Q: Which surface of the target, an archaeal histidine phosphatase family protein, does this minibinder cover?

Target: MKVILVRHGETEENSAGIFQGHIHGKLTEQGIDQARKAALRLKNEKIDAIFSSDLARAADTAKEIRHYHRDVPLILTESLREFSMGILTGKKKSEIGPIDWKNKRPEGVESEEQAKKRLRGFIDETYKKYPKSTVVFVSHGGAGRQMLALVQGKRLEEMPELGNASISIFEITEDKKHRIHMINNTGHLR

Starting binder: MRRYKVRLRNAAERRAAYAHLREVPFGGRLEVEEDDDGEVLSTRDPELAAALRRVARRVRRRR

Predicted structure:
Amino acid sequence: MKVILVRHGETEENSAGIFQGHIHGKLTEQGIDQARKAALRLKNEKIDAIFSSDLARAADTAKEIRHYHRDVPLILTESLREFSMGILTGKKKSEIGPIDWKNKRPEGVESEEQAKKRLRGFIDETYKKYPKSTVVFVSHGGAGRQMLALVQGKRLEEMPELGNASISIFEITEDKKHRIHMINNTGHLR
Amino acid sequence: MRRYKVRLRNAAERRAAYAHLREVPFGGRLEVEEDDDGEVLSTRDPELAAALRRVARRVRRRR
Repeated sequence: MKVILVRHGETEENSAGIFQGHIHGKLTEQGIDQARKAALRLKNEKIDAIFSSDLARAADTAKEIRHYHRDVPLILTESLREFSMGILTGKKKSEIGPIDWKNKRPEGVESEEQAKKRLRGFIDETYKKYPKSTVVFVSHGGAGRQMLALVQGKRLEEMPELGNASISIFEITEDKKHRIHMINNTGHLR
Repeated sequence: MRRYKVRLRNAAERRAAYAHLREVPFGGRLEVEEDDDGEVLSTRDPELAAALRRVARRVRRRR
């Protein structure tokens, strides 16, 4: 299975440095333009299904991509959501002191292990249904980074931060020798 | 199996439906379609479809 991973376009919360978590969010004018550029970059790809986080910032990005693939199903899933940010949701990152994510994770914040479990489960379930297909996953910075870490067998901190509307491409194979073809590509944004 | 469709005619109906999706588990199985008349949500879960229809209808009838 070939996976084309897309991080949603820019939101106002991205620009303000705000923890979004499960906020639906709204794409900025620039975020919509980024989503359209990602859609143009993918218009000639052979896509069999588009999966998206149900959070509006991701779903709206996915709808732009589907514009050139109208015969392809767009499927919303909870499994592609960003990390839950719990009590940090809506707070500015610059106003929060250092966080001990390992030993003093704030209330309601999803752990790396929790996110890894749901994202691995989603990848495995999707592979069973689409083993020889090309699929698009529209997701978020943290969740996308965690998926790339899973595919490479690396820790989350070893993976690069993903840009808004960036494209990453990886393959899930029967022999478990997964490959990454592209990480955090933003060439379509100029 | 049958799919149940819910039309979202405007941004207000869409916001209400998506707010509902955030508050309840929907099992990761909801398809999105678009046509000239707006966004359509499609599911094999009749209870989810009924809930989304109620949310959209309440927006239409209020104000």

A: It covers the target's strand from L74 to T77, a helix bearing A56, D60 and K63, and loops carrying H24, D54, E78 and R81. All structures and binding effects here, however plausible, are predictions rather than measurements.

Q: The first trial is L21I/F26Y. Binder L21, in helix 1, hydrogen-bonds through its backbone to target R81, while loop residue F26 rests against target D54, L76, T77 and E78. Would the pair disrupt binding?

A: No, it enhances predicted binding and becomes the running best. I21 keeps the backbone bond, Y26 lies against D54 and E78 and hydrogen-bonds to D54, and binder R29 gains contact with target I75. The new hydroxyl plausibly suits this acidic patch, but neither replacement is tested alone.

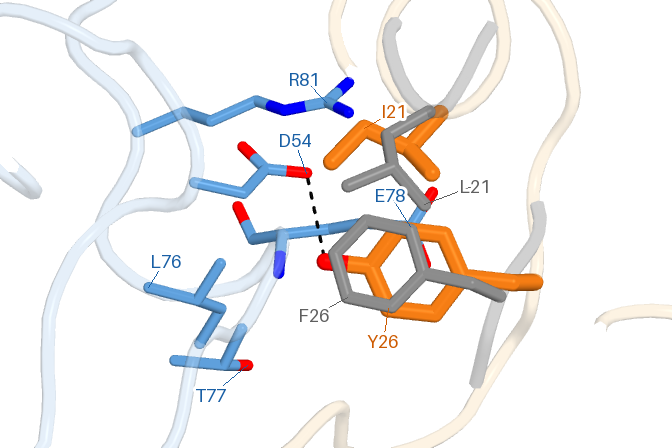
L21I/F26Y near target D54, E78 and R81, with old side chains gray, new ones orange and target residues blue. In every panel, a dashed line is a polar contact in that particular model; the discussion ignores those that don't recur across predictions.

Q: Binder E39, in strand 3, forms a salt bridge with target K63. In what direction, if any, would E39R move binding?

A: Sharply downward, the prediction says. No reliable bound arrangement emerges, but arginine presumably turns attraction to the lysine into repulsion.

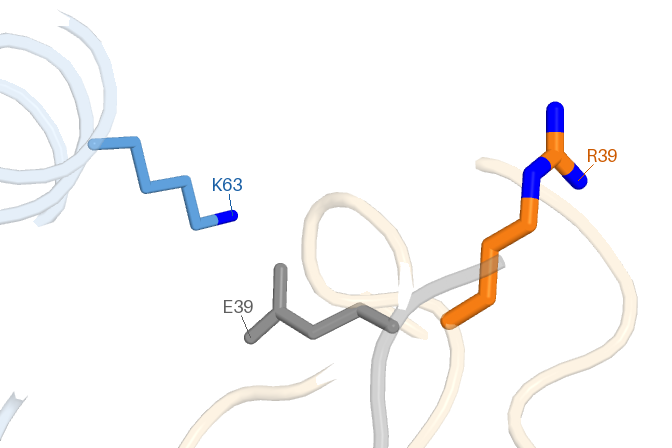
E39R beside target K63, overlaid on the earlier pose.

Q: Binder L30, in strand 2, pairs backbones with target L76 and nestles against it. Does L30F undermine what the running best does well?

A: Yes, modelled binding suffers greatly. The binder's placement is uncertain; a rigid ring may not fit beside the paired strands.

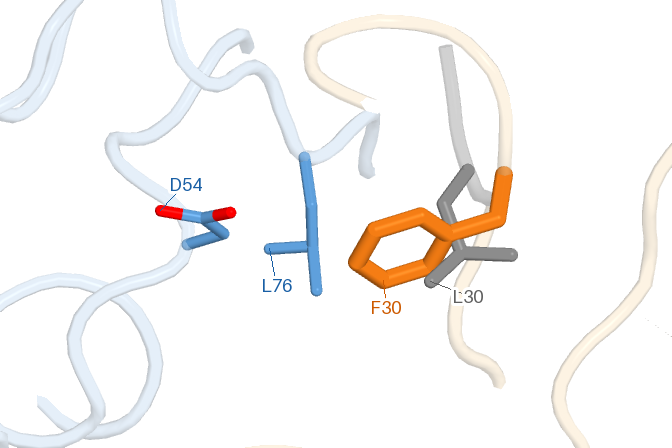
L30F near target D54 and L76, overlaid on the earlier pose.

Q: I21H/G28H alters binder I21, whose backbone bonds to target R81, and loop residue G28, which grazes target L76, T77 and E78. Claim: this beats the running best. Agree or disagree?

A: Disagree; it is predicted to bind far worse, with no dependable complex. The loop may need glycine's flexibility, or position 21 a hydrophobic side chain; this trial cannot separate them.

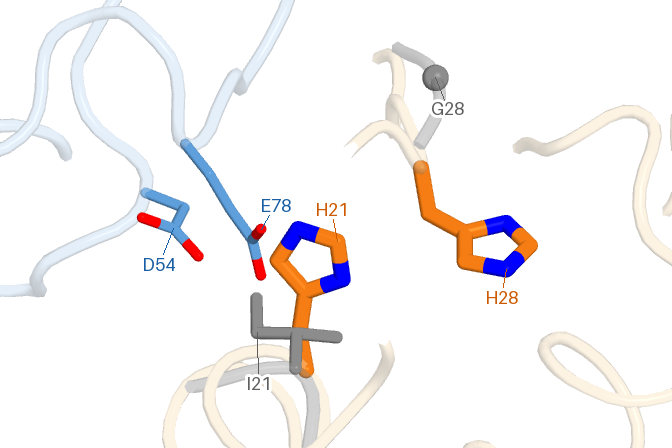
I21H/G28H with target D54 and E78.

Q: Back to binder L30, the strand partner of target L76. Does L30Q reduce binding?

A: Yes, computed binding falls steeply, and the contacts cannot be trusted. Glutamine could make the same backbone bonds, so the loss of leucine's hydrophobic side chain is the likelier cause.

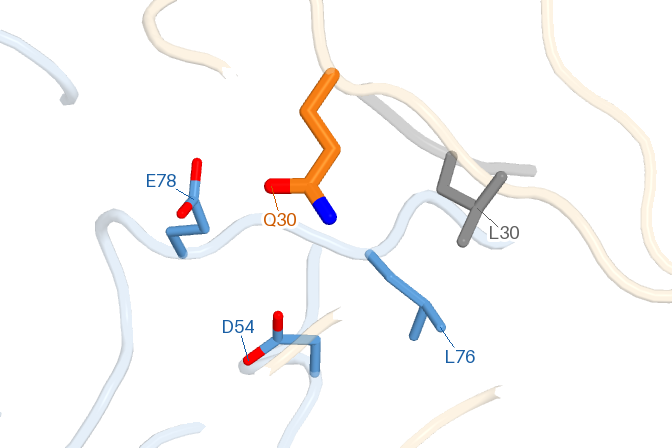
L30Q near target D54, L76 and E78, overlaid on the earlier pose.

Q: Binder V32, also in strand 2, pairs backbones with target L74 and touches L74 and L76. Could V32W boost binding?

A: No, predicted binding drops. The variant finds no convincing position on the target, perhaps because the indole is too bulky for this patch.

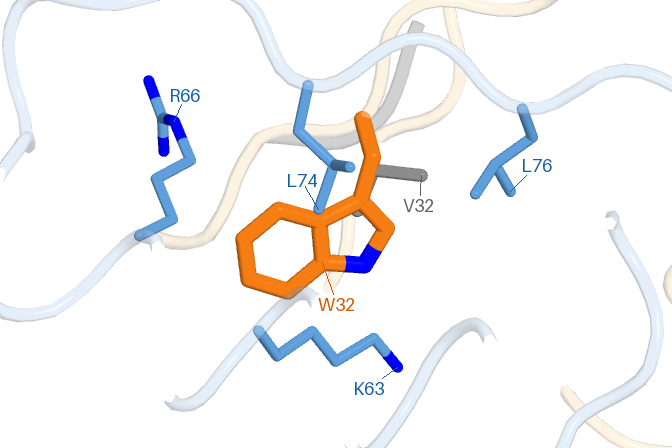
V32W with target K63, R66, L74 and L76.

Q: Would L30Y, replacing the binder leucine that lies against target L76, disrupt binding?

A: Yes, binding is expected to weaken, and the docking is again unclear. As with phenylalanine, an aromatic ring may be the wrong shape here.

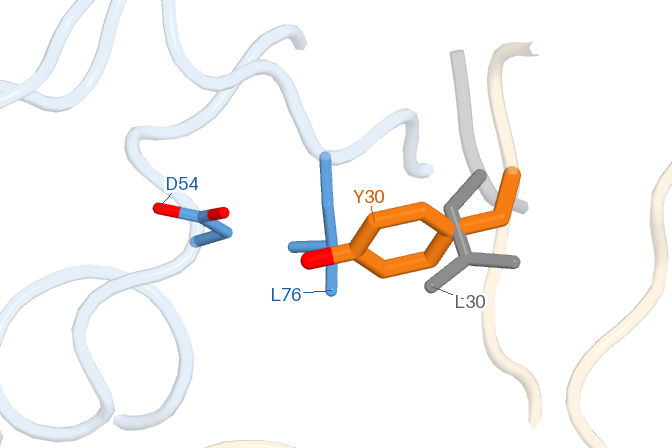
L30Y near target D54 and L76, overlaid on the earlier pose.

Q: Binder Y18, in helix 1, makes a backbone hydrogen bond to target H24 and leans on H24, A56 and L76. Which way, if any, would Y18H move binding?

A: Far downward, in the prediction. No trustworthy interface remains to inspect, but the smaller, more polar ring probably fills this space poorly.

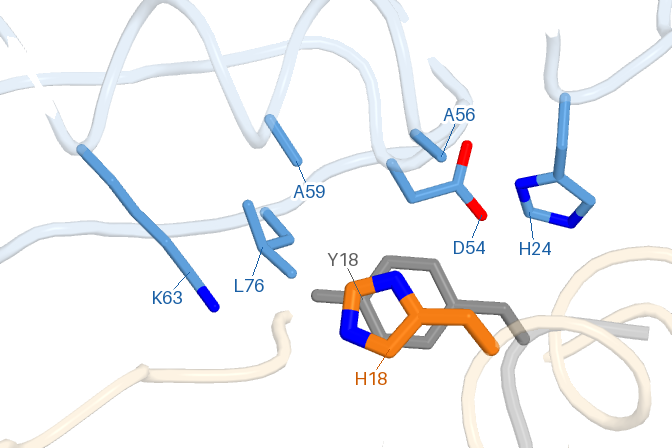
Y18H with target residues including H24, A56 and L76.

Q: Binder V32 still sits against target L74 and L76. Does V32L undermine the running best?

A: No, it builds on it, with a large predicted gain, and is carried forward. L32 keeps the backbone pairing and both leucine contacts, and also reaches target K63. Binder Y18 loses contact with target L76, and binder E39 nears the like-charged target D60. A slightly longer aliphatic chain seems to fill the site well enough to outweigh those costs, without tryptophan's bulk.

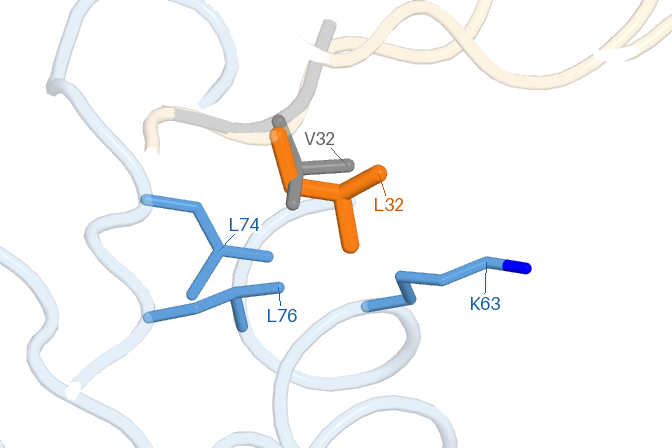
V32L with target K63, L74 and L76.

Q: Binder Y18 now touches target H24 and A56, while binder Y26 hydrogen-bonds to target D54 and the backbone of E78. Claim: Y18E/Y26W is a better binder. Agree or disagree?

A: Disagree; modelled binding is much worse, and its geometry is unresolved. Glutamate puts charge where a ring was packed, and tryptophan lacks the hydroxyl. Either or both could be responsible.

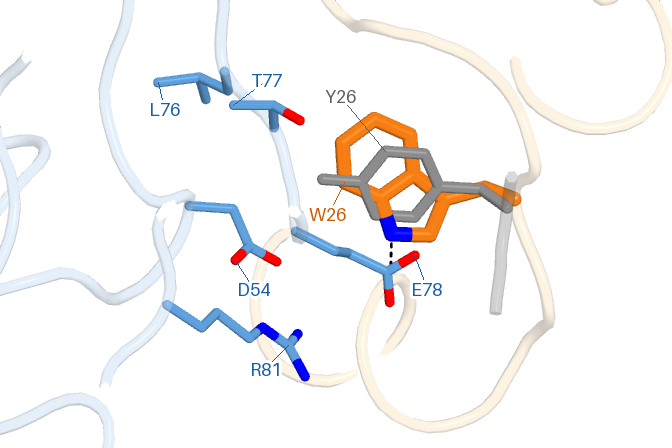
Y26W with target D54, L76, T77, E78 and R81.

Q: Binder A19, in helix 1, only brushes target H24. Does A19S reduce binding?

A: No, predicted binding holds, and the running best keeps alanine. Serine makes equally little contact, which probably explains the indifference.

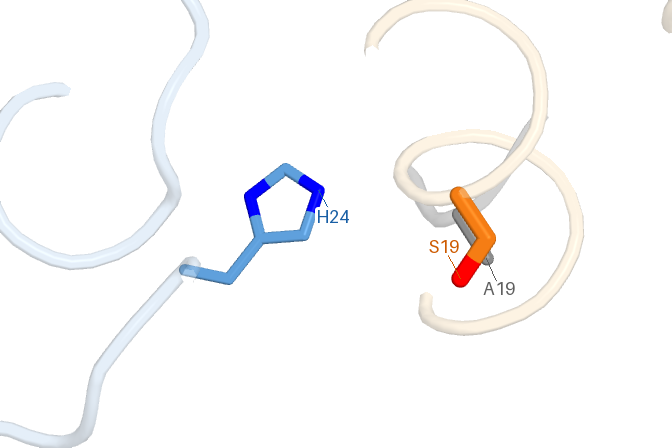
A19S beside target H24.

Q: Binder G28 now skims target L76 and E78 from its loop. Could G28Y boost binding?

A: No, it is predicted to reduce binding severely. No clear pose results. Glycine may allow a turn or a close approach that a large side chain prevents.

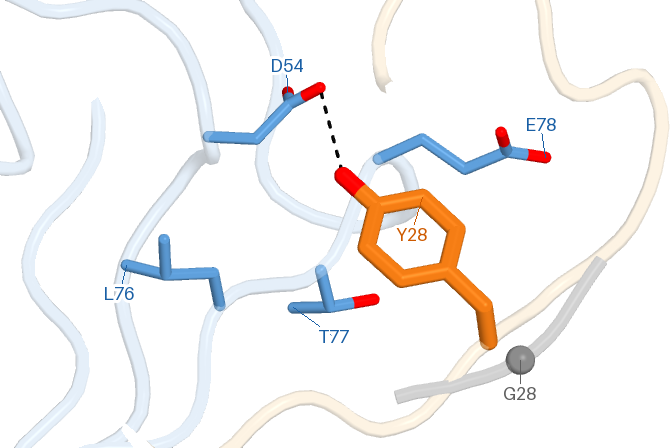
G28Y with target D54, L76, T77 and E78.

Q: Would A19E, at the binder's marginal contact with target H24, disrupt binding?

A: No, it enhances computed binding and joins the running best. E19 itself hardly meets H24, but binder R22 gains a hydrogen bond to the backbone of target H22. Glutamate may steady that arginine from one helical turn away, as neutral serine would not.

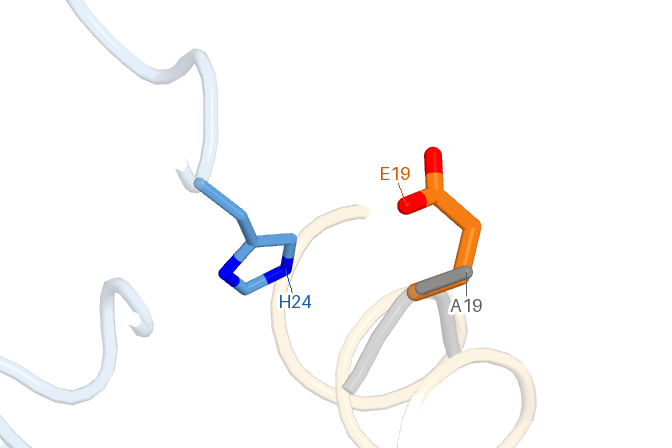
A19E beside target H24.

Q: E19G/L30I changes binder E19, at the fringe of target H24, and L30, whose contact is now its backbone pairing with target L76. In what direction, if any, would binding move?

A: Downward, by prediction. I30 keeps the pairing and G19 stays peripheral, but binder R22 loses its bond to target H22 and its packing against L55. That fits a supporting role for glutamate, though isoleucine may share the blame.

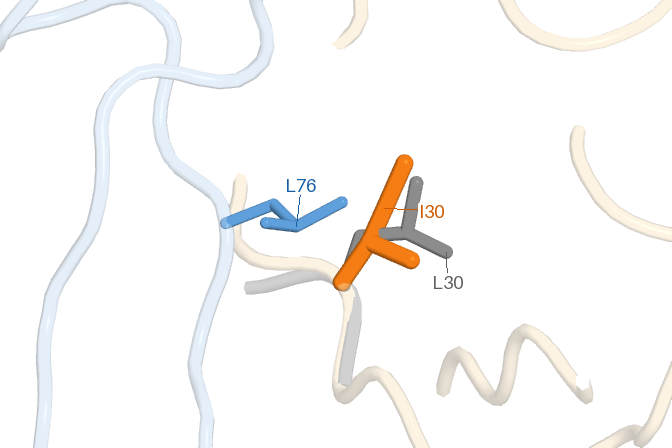
L30I beside target L76.

Q: Binder R29, in the loop, lies against target I75. Does R29H undermine the running best?

A: No, its predicted binding keeps pace, though arginine is retained. H29 leaves I75 and just grazes target K129. Binder L30 regains packing with target L76, while binder I21 loses contact with target D54, so the changes may roughly cancel.

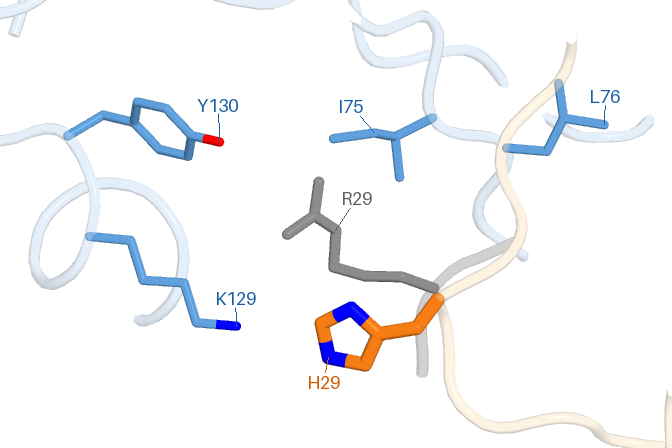
R29H with target I75, L76, K129 and Y130.

Q: Which design is best overall?

A: The one carrying A19E/L21I/F26Y/V32L, which has a confidently modelled interface and is predicted to bind far better than the start.

Final binder: MRRYKVRLRNAAERRAAYEHIREVPYGGRLELEEDDDGEVLSTRDPELAAALRRVARRVRRRR

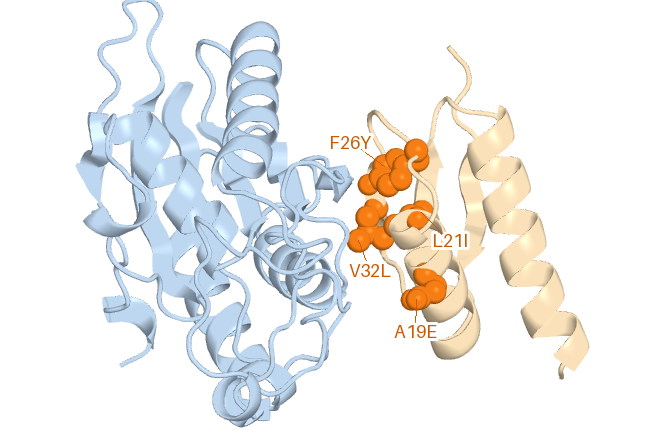
The whole final complex, with the target pale blue, the binder pale orange and side chains that differ from the start as orange spheres.

Q: What does this target want from a binder?

A: The predictions favor a strand paired with target L74 and L76, with leucine at binder positions 30 and 32. Around it, they favor binder Y18 against target H24 and A56, glycine at 28, and I21 together with Y26, whose hydroxyl can bond to target D54.

Charge appears to matter too. Binder E34 and E39 pair with target K63, and binder R14 with target D60, though only E39 is varied among these. Glutamate at binder position 19 seems to help indirectly, through R22.

On the binder, the predictions argue against aromatic rings or glutamine at 30, tryptophan at 32, histidine at 18, bulky side chains at 28, and a positive charge at 39 facing the target's lysine.